# Side-chain changes in a minibinder against an AsnC family regulator

The target is an AsnC family transcriptional regulator from Alphaproteobacteria.

Target sequence: MIDLDDFDRRLLALVRHDNLQPARILADKVGLSLSAVLRRLRRMREEKVIVADIAVVNPALTGSALTMHILVRMQQAGPQTMDAFAREIARHPEITGAWDVTGDDDFLLKVQIGSMEEYDVFTRRALGEDKGVHSFKTMITIRHIIENDIARRPLRD

Starting binder sequence: LDERIQELILGRLSPEQAKELVELLKEFFRERGYPNFYVFVRYEGGVLTIEMIAKSAVEEELQ

Structure prediction before any mutation:
């Protein structure tokens, strides 16, 4: 576990809500020199405490309006099979989230696509019997209530 | 077919429109054919589900 002090935590709280703030403004807010802020943020990026600095784009406005969640059940549940499918998942950019899950299914996938034609192409390519898939169940999102708001949960003090 | 499906998925679904969507999706998958999977489309409790089950998995259970 990376050892984060109070200044590190305060910087994280500020940048997760507005990562475009100048470092001088951050320094004033937390009571550090500019150089100390820059050093701490650099270290936290290098150590993957800050895992990404990216813009989150609305997929509905960029041609991928259909959000789907797919539960996948594998034919065999051995660790070799699970690891192989996890590597397969990484090859398909339509999959924007993937998790091992408890229960009767093995994986949960979040998929972003633009049409049912793309769904048809994607499922044939990624979820075929040749990938060890027993079955999959697709749930199509009807309404987005909360999505892509990873800063919702306050950081713990 | 794809255009009507897209319109229904992106809109608010009445119960009648949900039934229409289910039937359109059934036709969509029937036209494309899935030789290695059984395909089921259901709308229950406000949730639209497309389930695909490998035919070989069903055959193995029957043995």
């Amino acid at each position: 576990m990376i050892d984060l002090d109070d200044f590190d935590r305060r910087l994280l709280a500020l940048v997760r809500h507005d990562n475009l703030q100048p470092a001088r403004i951050l320094a004033d807010k937390v009571g550090l020199s500019l150089s100390a802020v820059l050093r701490r943020l650099r270290r936290m990026r290098e150590e993957k405490v800050i895992v990404a600095d990216i813009a989150v784009v609305n997929p509905a406005l960029t041609g991928s309006a259909l959000t789907m969640h797919i539960l996948v059940r594998m034919q065999q549940a051995g660790p070799q099979t699970m690891d192989a499918f996890a590597r397969e998942i990484a090859r398909h950019p339509e999959i924007t989230g993937a998790w091992d899950v408890t229960g009767d299914d093995d994986f949960l996938l979040k998929v972003q696509i633009g049409s049912m034609e793309e769904y048809d192409v994607f499922t044939r390519r990624a979820l075929g019997e040749d990938k060890g898939v027993h079955s999959f169940k697709t749930m199509i999102t009807i309404r987005h209530i909360i999505e892509n708001d990873i800063a919702r949960r306050p950081l713990r003090d | 077919l794809d255009e009507r499906i897209q319109e229904l998925i992106l809109g608010r679904l009445s119960p009648e429109q949900a039934k229409e969507l289910v039937e359109l999706l059934k036709e969509f998958f029937r036209e494309r054919g899935y030789p290695n999977f059984y395909v089921f489309v259901r709308y229950e409790g406000g949730v639209l589900t497309i389930e695909m089950i490998a035919k070989s998995a069903v055959e193995e259970e029957l043995q």

All structures and binding outcomes described here are computed predictions rather than measurements.

Design 1. In the model, p.Gly33Gln leaves the binder about as sticky toward the target as the starting sequence, which serves as the reference until bettered. Glycine and glutamine at this loop position both hydrogen-bond to target Arg124 through the backbone, so the added side chain appears to offer little. Gly33 stays.

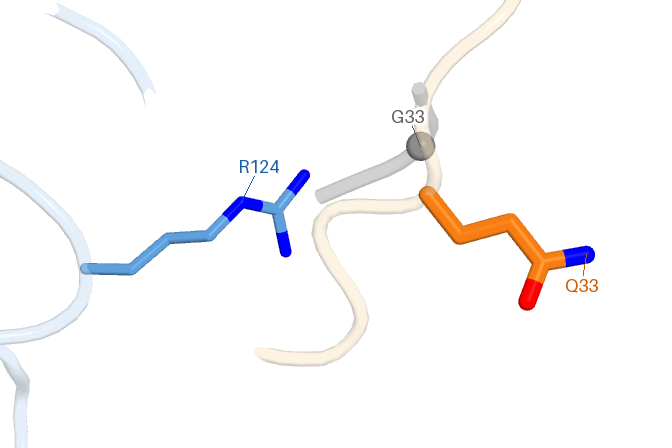
The p.Gly33Gln change beside target Arg124, with the old residue in gray, the new in orange and target residues in blue. In every panel, a dashed line is a polar contact in that particular model; the text counts only contacts that most of the models share.

Design 2. Carrying p.Arg12Asp/p.Leu48Val, the binder is improved in predicted binding relative to the reference. Its loop residue 12 has no steady target contact before or after, and residue 48, on its second strand, only grazes target Thr138, Met139 and Ile140 in either form. Binder Ala54 loses its packing against target Glu129. These contacts do not explain the gain, and neither change can be credited alone. Both enter the reference.

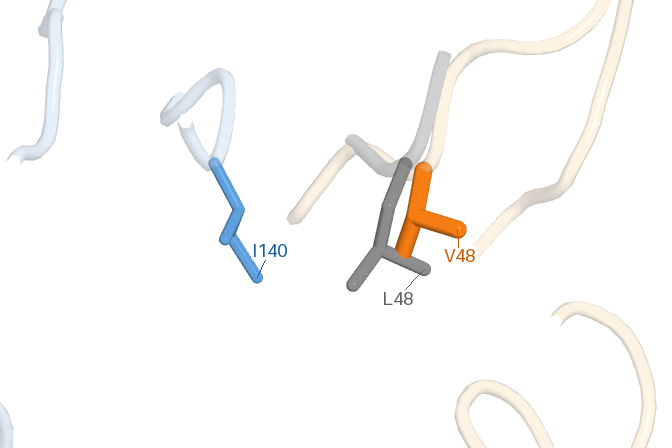
The p.Leu48Val change with target Ile140.

Design 3. The change p.Asp2Asn is predicted to be a wash. Asp2, in the binder's first helix, lies near the like-charged target Glu117, whereas neutral asparagine hydrogen-bonds to that glutamate and packs against it. Binder Phe28 and Ala54 also gain packing, but binder Ile5 loses contact with target Met116, which may offset the benefit. Asp2 stays.

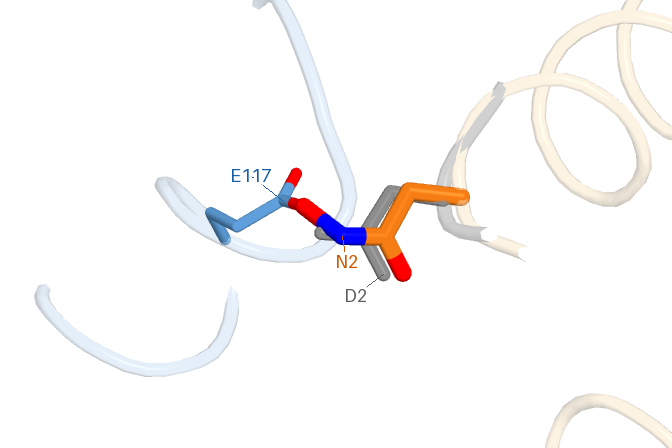
The p.Asp2Asn change with target Glu117.

Design 4. Relative to the reference, p.Asn36Asp does not appreciably alter the modelled association. Asn36, in a binder loop, only brushes target Glu129, and aspartate places a like charge close to it. Repulsion at so loose a contact may be screened by water. The change is dropped.

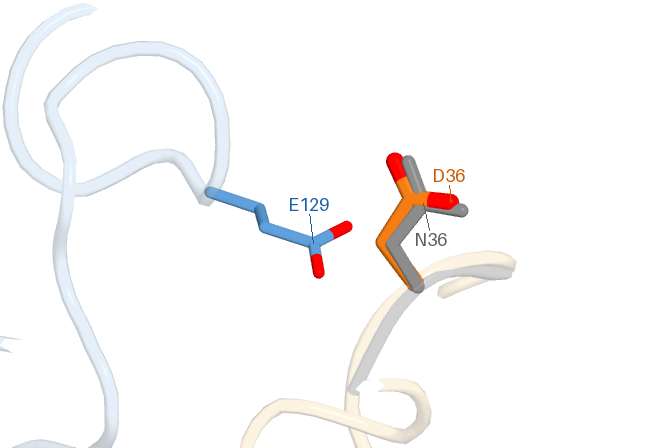
The p.Asn36Asp change with target Glu129.

Design 5. In the model, p.Ile9Leu renders the binder stickier toward the target. From the first helix, both isomers pack against the hydrophobic target residues Leu66, Met116 and Ile140. The differences arise nearby: binder Asp12 now meets target Arg143, binder Leu13 forms a backbone hydrogen bond with target Ile142, and binder Val48 settles against target Ile140, while binder Gln6 and Leu10 give up some packing. Leucine suits a helix and branches farther from the backbone, which may seat this region better. This design becomes the reference.

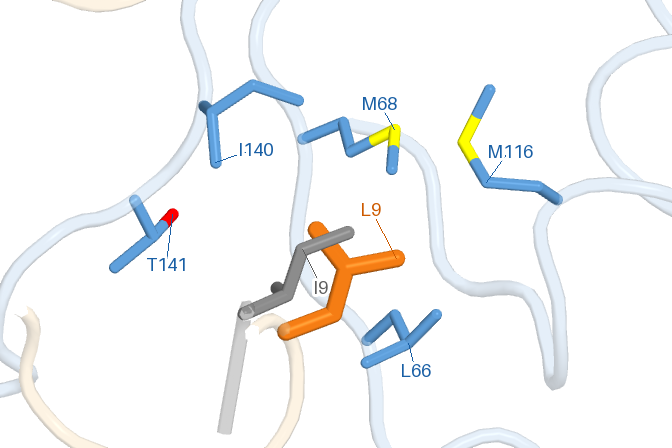
The p.Ile9Leu change among target Leu66, Met68, Met116, Ile140 and Thr141.

Design 6. Carrying p.Gln6Met/p.Met52Arg, the binder is impaired in predicted binding. In its first helix, Met6 adds packing against target Leu66 but cannot make glutamine's hydrogen bond to the backbone of target Gly114. On its second strand, Arg52 keeps methionine's contacts with target Phe136 and adds a salt bridge to target Asp120 and a hydrogen bond to Thr123. However, binder Ile5 and Phe37 lose contact with target Met116 and Phe136, respectively. The new polar bonds may not repay these losses, although the two changes cannot be judged separately. Neither is kept.

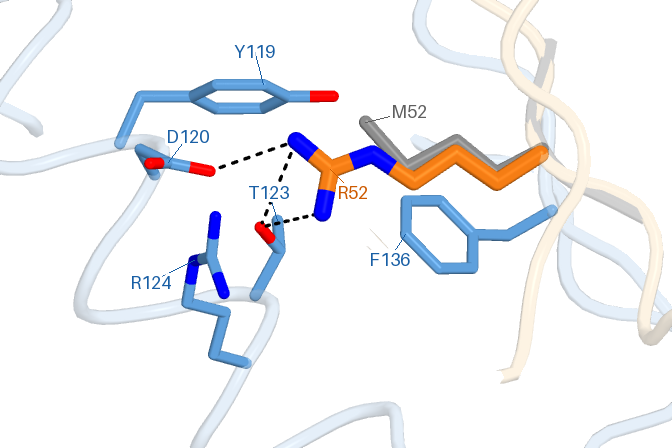
The p.Met52Arg change among target Tyr119, Asp120, Thr123, Arg124 and Phe136.

Design 7. Applied to the present reference, p.Asp2Asn is expected to make little difference. Binder Asp2 has no steady target contact here, and asparagine again hydrogen-bonds and packs with target Glu117. Such a bond near the end of a helix may merely replace one with water. The reference stands.

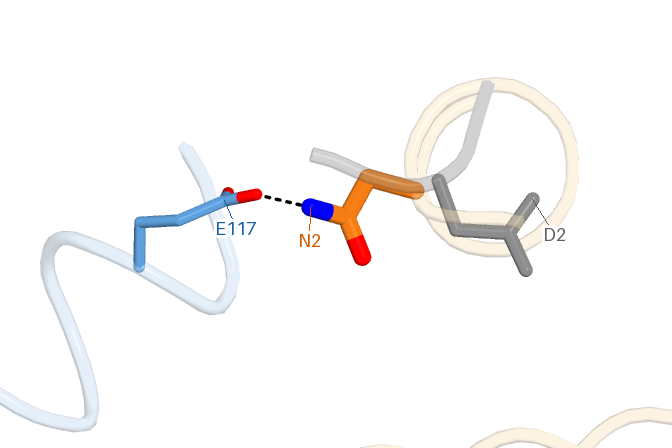
The p.Asp2Asn change beside target Glu117.

Design 8. Relative to the reference, p.Phe28Ile weakens the predicted association. Phe28, in the binder's second helix, lies against target Met116, Glu117 and Asp120. Isoleucine holds none of these contacts steadily, and binder Ile5 also parts from target Met116. The shorter side chain probably cannot span the gap to the target helix. Phe28 is retained.

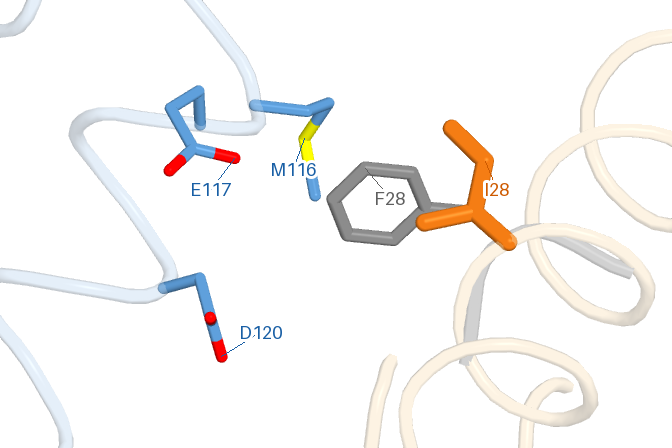
The p.Phe28Ile change with target Met116, Glu117 and Asp120.

Design 9. In the model, p.Val48Tyr renders the binder far less sticky toward the target. Binder Val48 packs against target Ile140 and pairs with its backbone. Tyrosine loses both interactions and rests on target Ile142 instead. Binder Leu13 loses its own packing and backbone bond with that residue, and binder Asp12 leaves target Arg143. The ring seems too bulky for the site, prying away both strand and neighboring loop. Val48 stays.

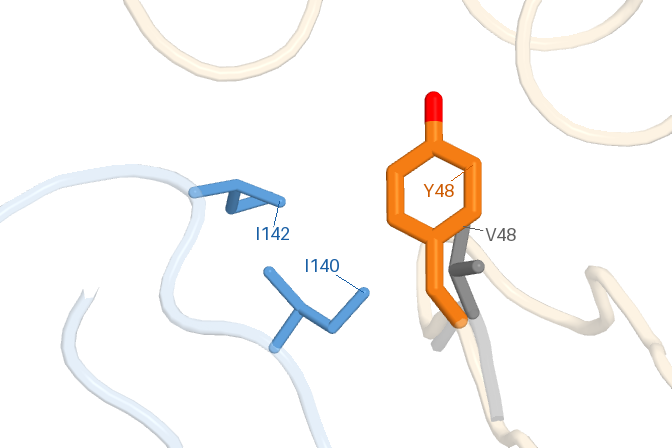
The p.Val48Tyr change with target Ile140 and Ile142.

Design 10. Carrying p.Phe29Arg/p.Phe37Asn, the binder is predicted to bind less well than the reference. In its second helix, Phe29 packs against target Met116 and Tyr119, which arginine only skims. On its first strand, Phe37 covers target Gly128, Glu129 and Phe136, whereas asparagine finds no steady partner. Replacing aromatic surface with polar groups is the likely cost, though the share of each change is unknown. Both are discarded.

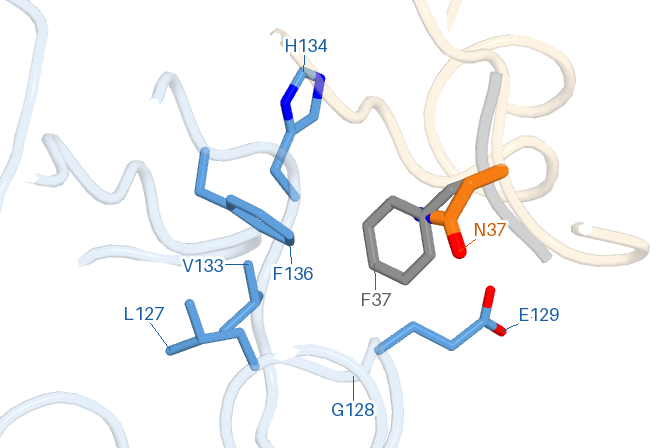
The p.Phe37Asn change among target Leu127, Gly128, Glu129, Val133, His134 and Phe136.

Design 11. The change p.Ile53Val is likely a wash for predicted binding. Both residues pack against target Ser135 from the binder's second strand, and both have the beta-branched shape that strands favor. The extra carbon of isoleucine appears dispensable. The reference is unchanged.

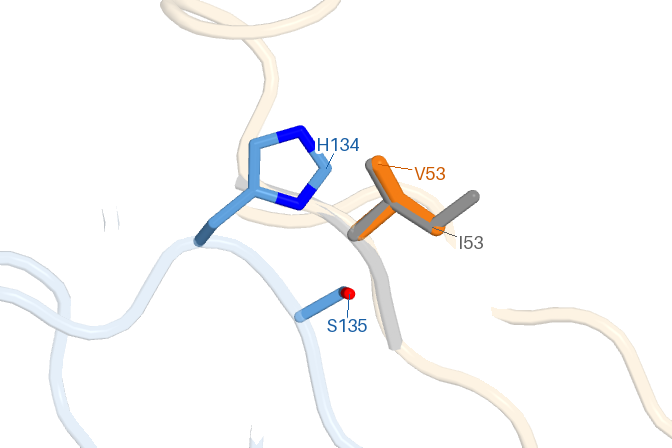
The p.Ile53Val change with target His134 and Ser135.

Design 12. Relative to the reference, p.Leu9Tyr greatly weakens the computed association. Tyrosine in the first helix still touches target Leu66 and Ile140, and it reaches target Thr141 and Thr67, hydrogen-bonding to the latter's backbone. Yet it abandons target Met116, and the backbone bond between binder Leu13 and target Ile142 breaks. A site that accepts isoleucine and prefers leucine apparently cannot house this long, polar-tipped ring. Leu9 stays.

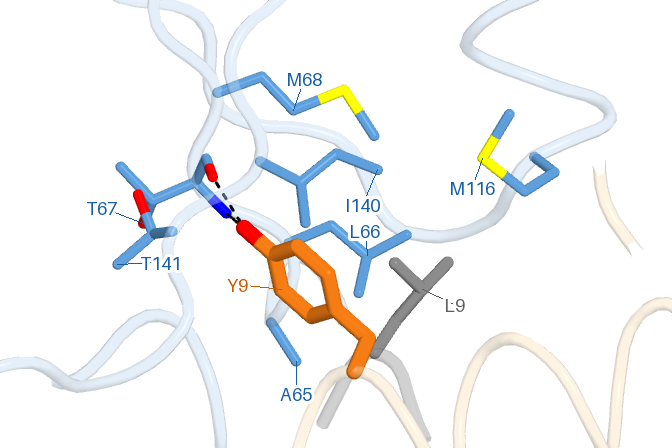
The p.Leu9Tyr change among target Ala65, Leu66, Thr67, Met68, Met116, Ile140 and Thr141.

Design 13. In the model, p.Leu13Met/p.Val48Leu leaves the binder about as sticky as the reference. Its loop residue 13 keeps the backbone bond and packing with target Ile142, and its strand residue 48 keeps both with target Ile140. These positions seem to tolerate similar nonaromatic, hydrophobic side chains, which cautions against crediting valine alone in design 2. Neither change is carried forward.

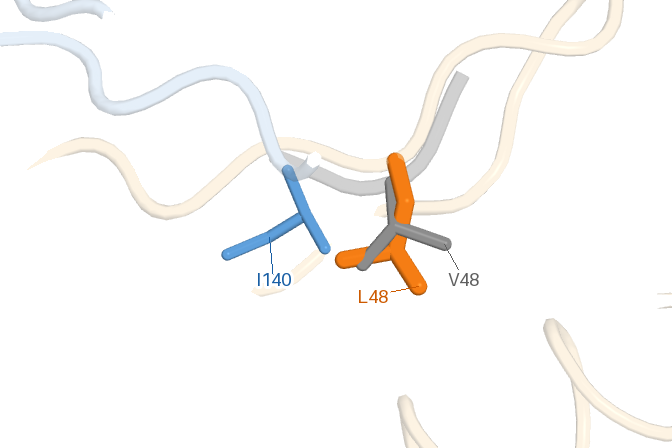
The p.Val48Leu change with target Ile140.

Design 14. Carrying p.Leu1Ile, the binder is essentially unchanged in predicted binding. Its first residue makes no lasting contact with the target as either isomer, so there is presumably little to gain or lose. Leu1 stays.

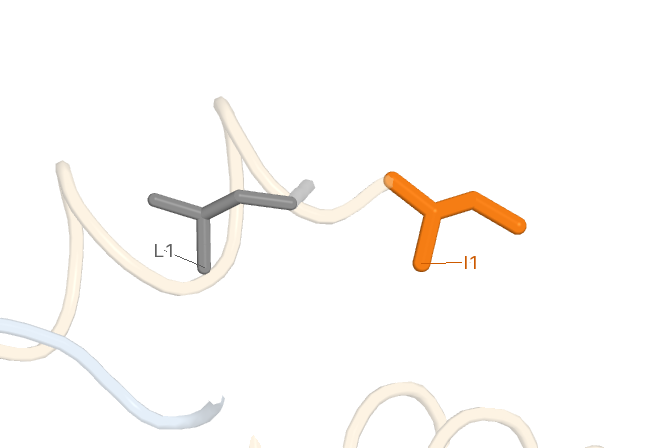
The p.Leu1Ile change, with the old binder laid onto the new pose and no target residue close enough to draw.

Design 15. The change p.Ala54Leu is predicted to be roughly neutral. On the binder's second strand, leucine preserves alanine's packing against target Glu129 and His134 and its backbone bond to the latter, and also reaches target Gln75. Binder Asn36 replaces Ser56 as a hydrogen-bond partner of target Glu129, while binder Phe37 loses contact with target Phe136. Gains and losses plausibly cancel, and Ala54 is retained.

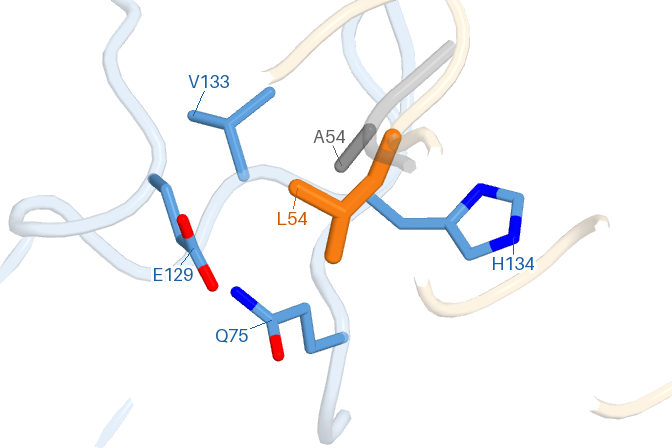
The p.Ala54Leu change among target Gln75, Glu129, Val133 and His134.

Design 16. Relative to the reference, p.Gly33Pro strengthens the predicted association. Proline keeps the loop's backbone hydrogen bond to target Arg124. Binder Asn36 gains packing against target Glu129 and binder Phe37 against target Val133, although binder Arg32 loses its salt bridge to target Asp120. Since glutamine here makes no real difference, the benefit probably comes from proline's ring restraining the loop in a useful shape. The change is kept.

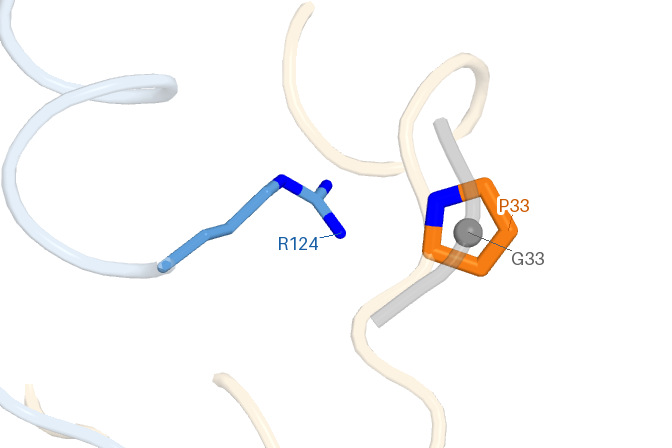
The p.Gly33Pro change beside target Arg124.

The best design overall is design 16, which carries p.Ile9Leu/p.Arg12Asp/p.Gly33Pro/p.Leu48Val. It is predicted to bind far better than the starting sequence, and its interface is modelled with confidence.

Final binder sequence: LDERIQELLLGDLSPEQAKELVELLKEFFRERPYPNFYVFVRYEGGVVTIEMIAKSAVEEELQ

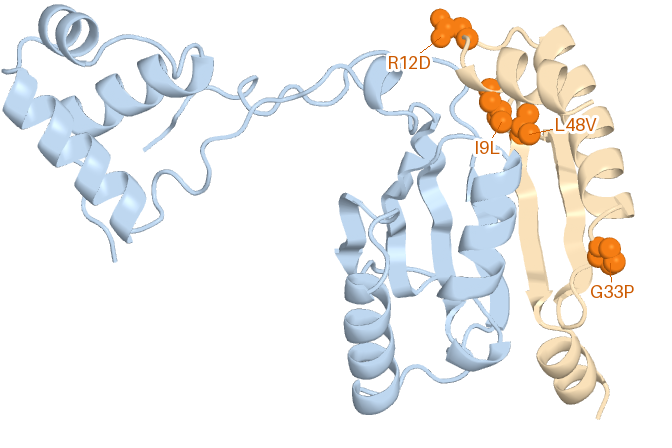
The final complex, with the target in pale blue, the binder in pale orange and the side chains that differ from the start as orange spheres.

For this target, the predictions favor backbone pairing supported by closely fitted hydrophobic side chains. Binder Val48, Ile50, Met52 and Ala54 pair with target Ile140, Thr138, Phe136 and His134, respectively, and binder Leu13 extends the pairing to target Ile142. Binder position 48 is suited by valine or leucine, and position 9 does best with leucine, which lies against target Leu66, Met68, Met116 and Ile140. Binder position 28 favors phenylalanine for reaching the target helix, and the rings at 29 and 37, tested only together, are also worth keeping. In the binder loop facing target Arg124, proline is preferred at 33, beside Tyr34 and its hydrogen bonds to target Asp120 and Thr123.

The predictions argue most strongly against tyrosine at binder positions 9 and 48, where it comes with broken backbone pairing. They also disfavor isoleucine at 28, polar replacements at 29 and 37 together, and methionine at 6 combined with arginine at 52. The changes tried at binder positions 1, 2, 36, 53 and 54 matter little, so an added contact is expected to count for less than preserving the hydrophobic fit and the paired backbone.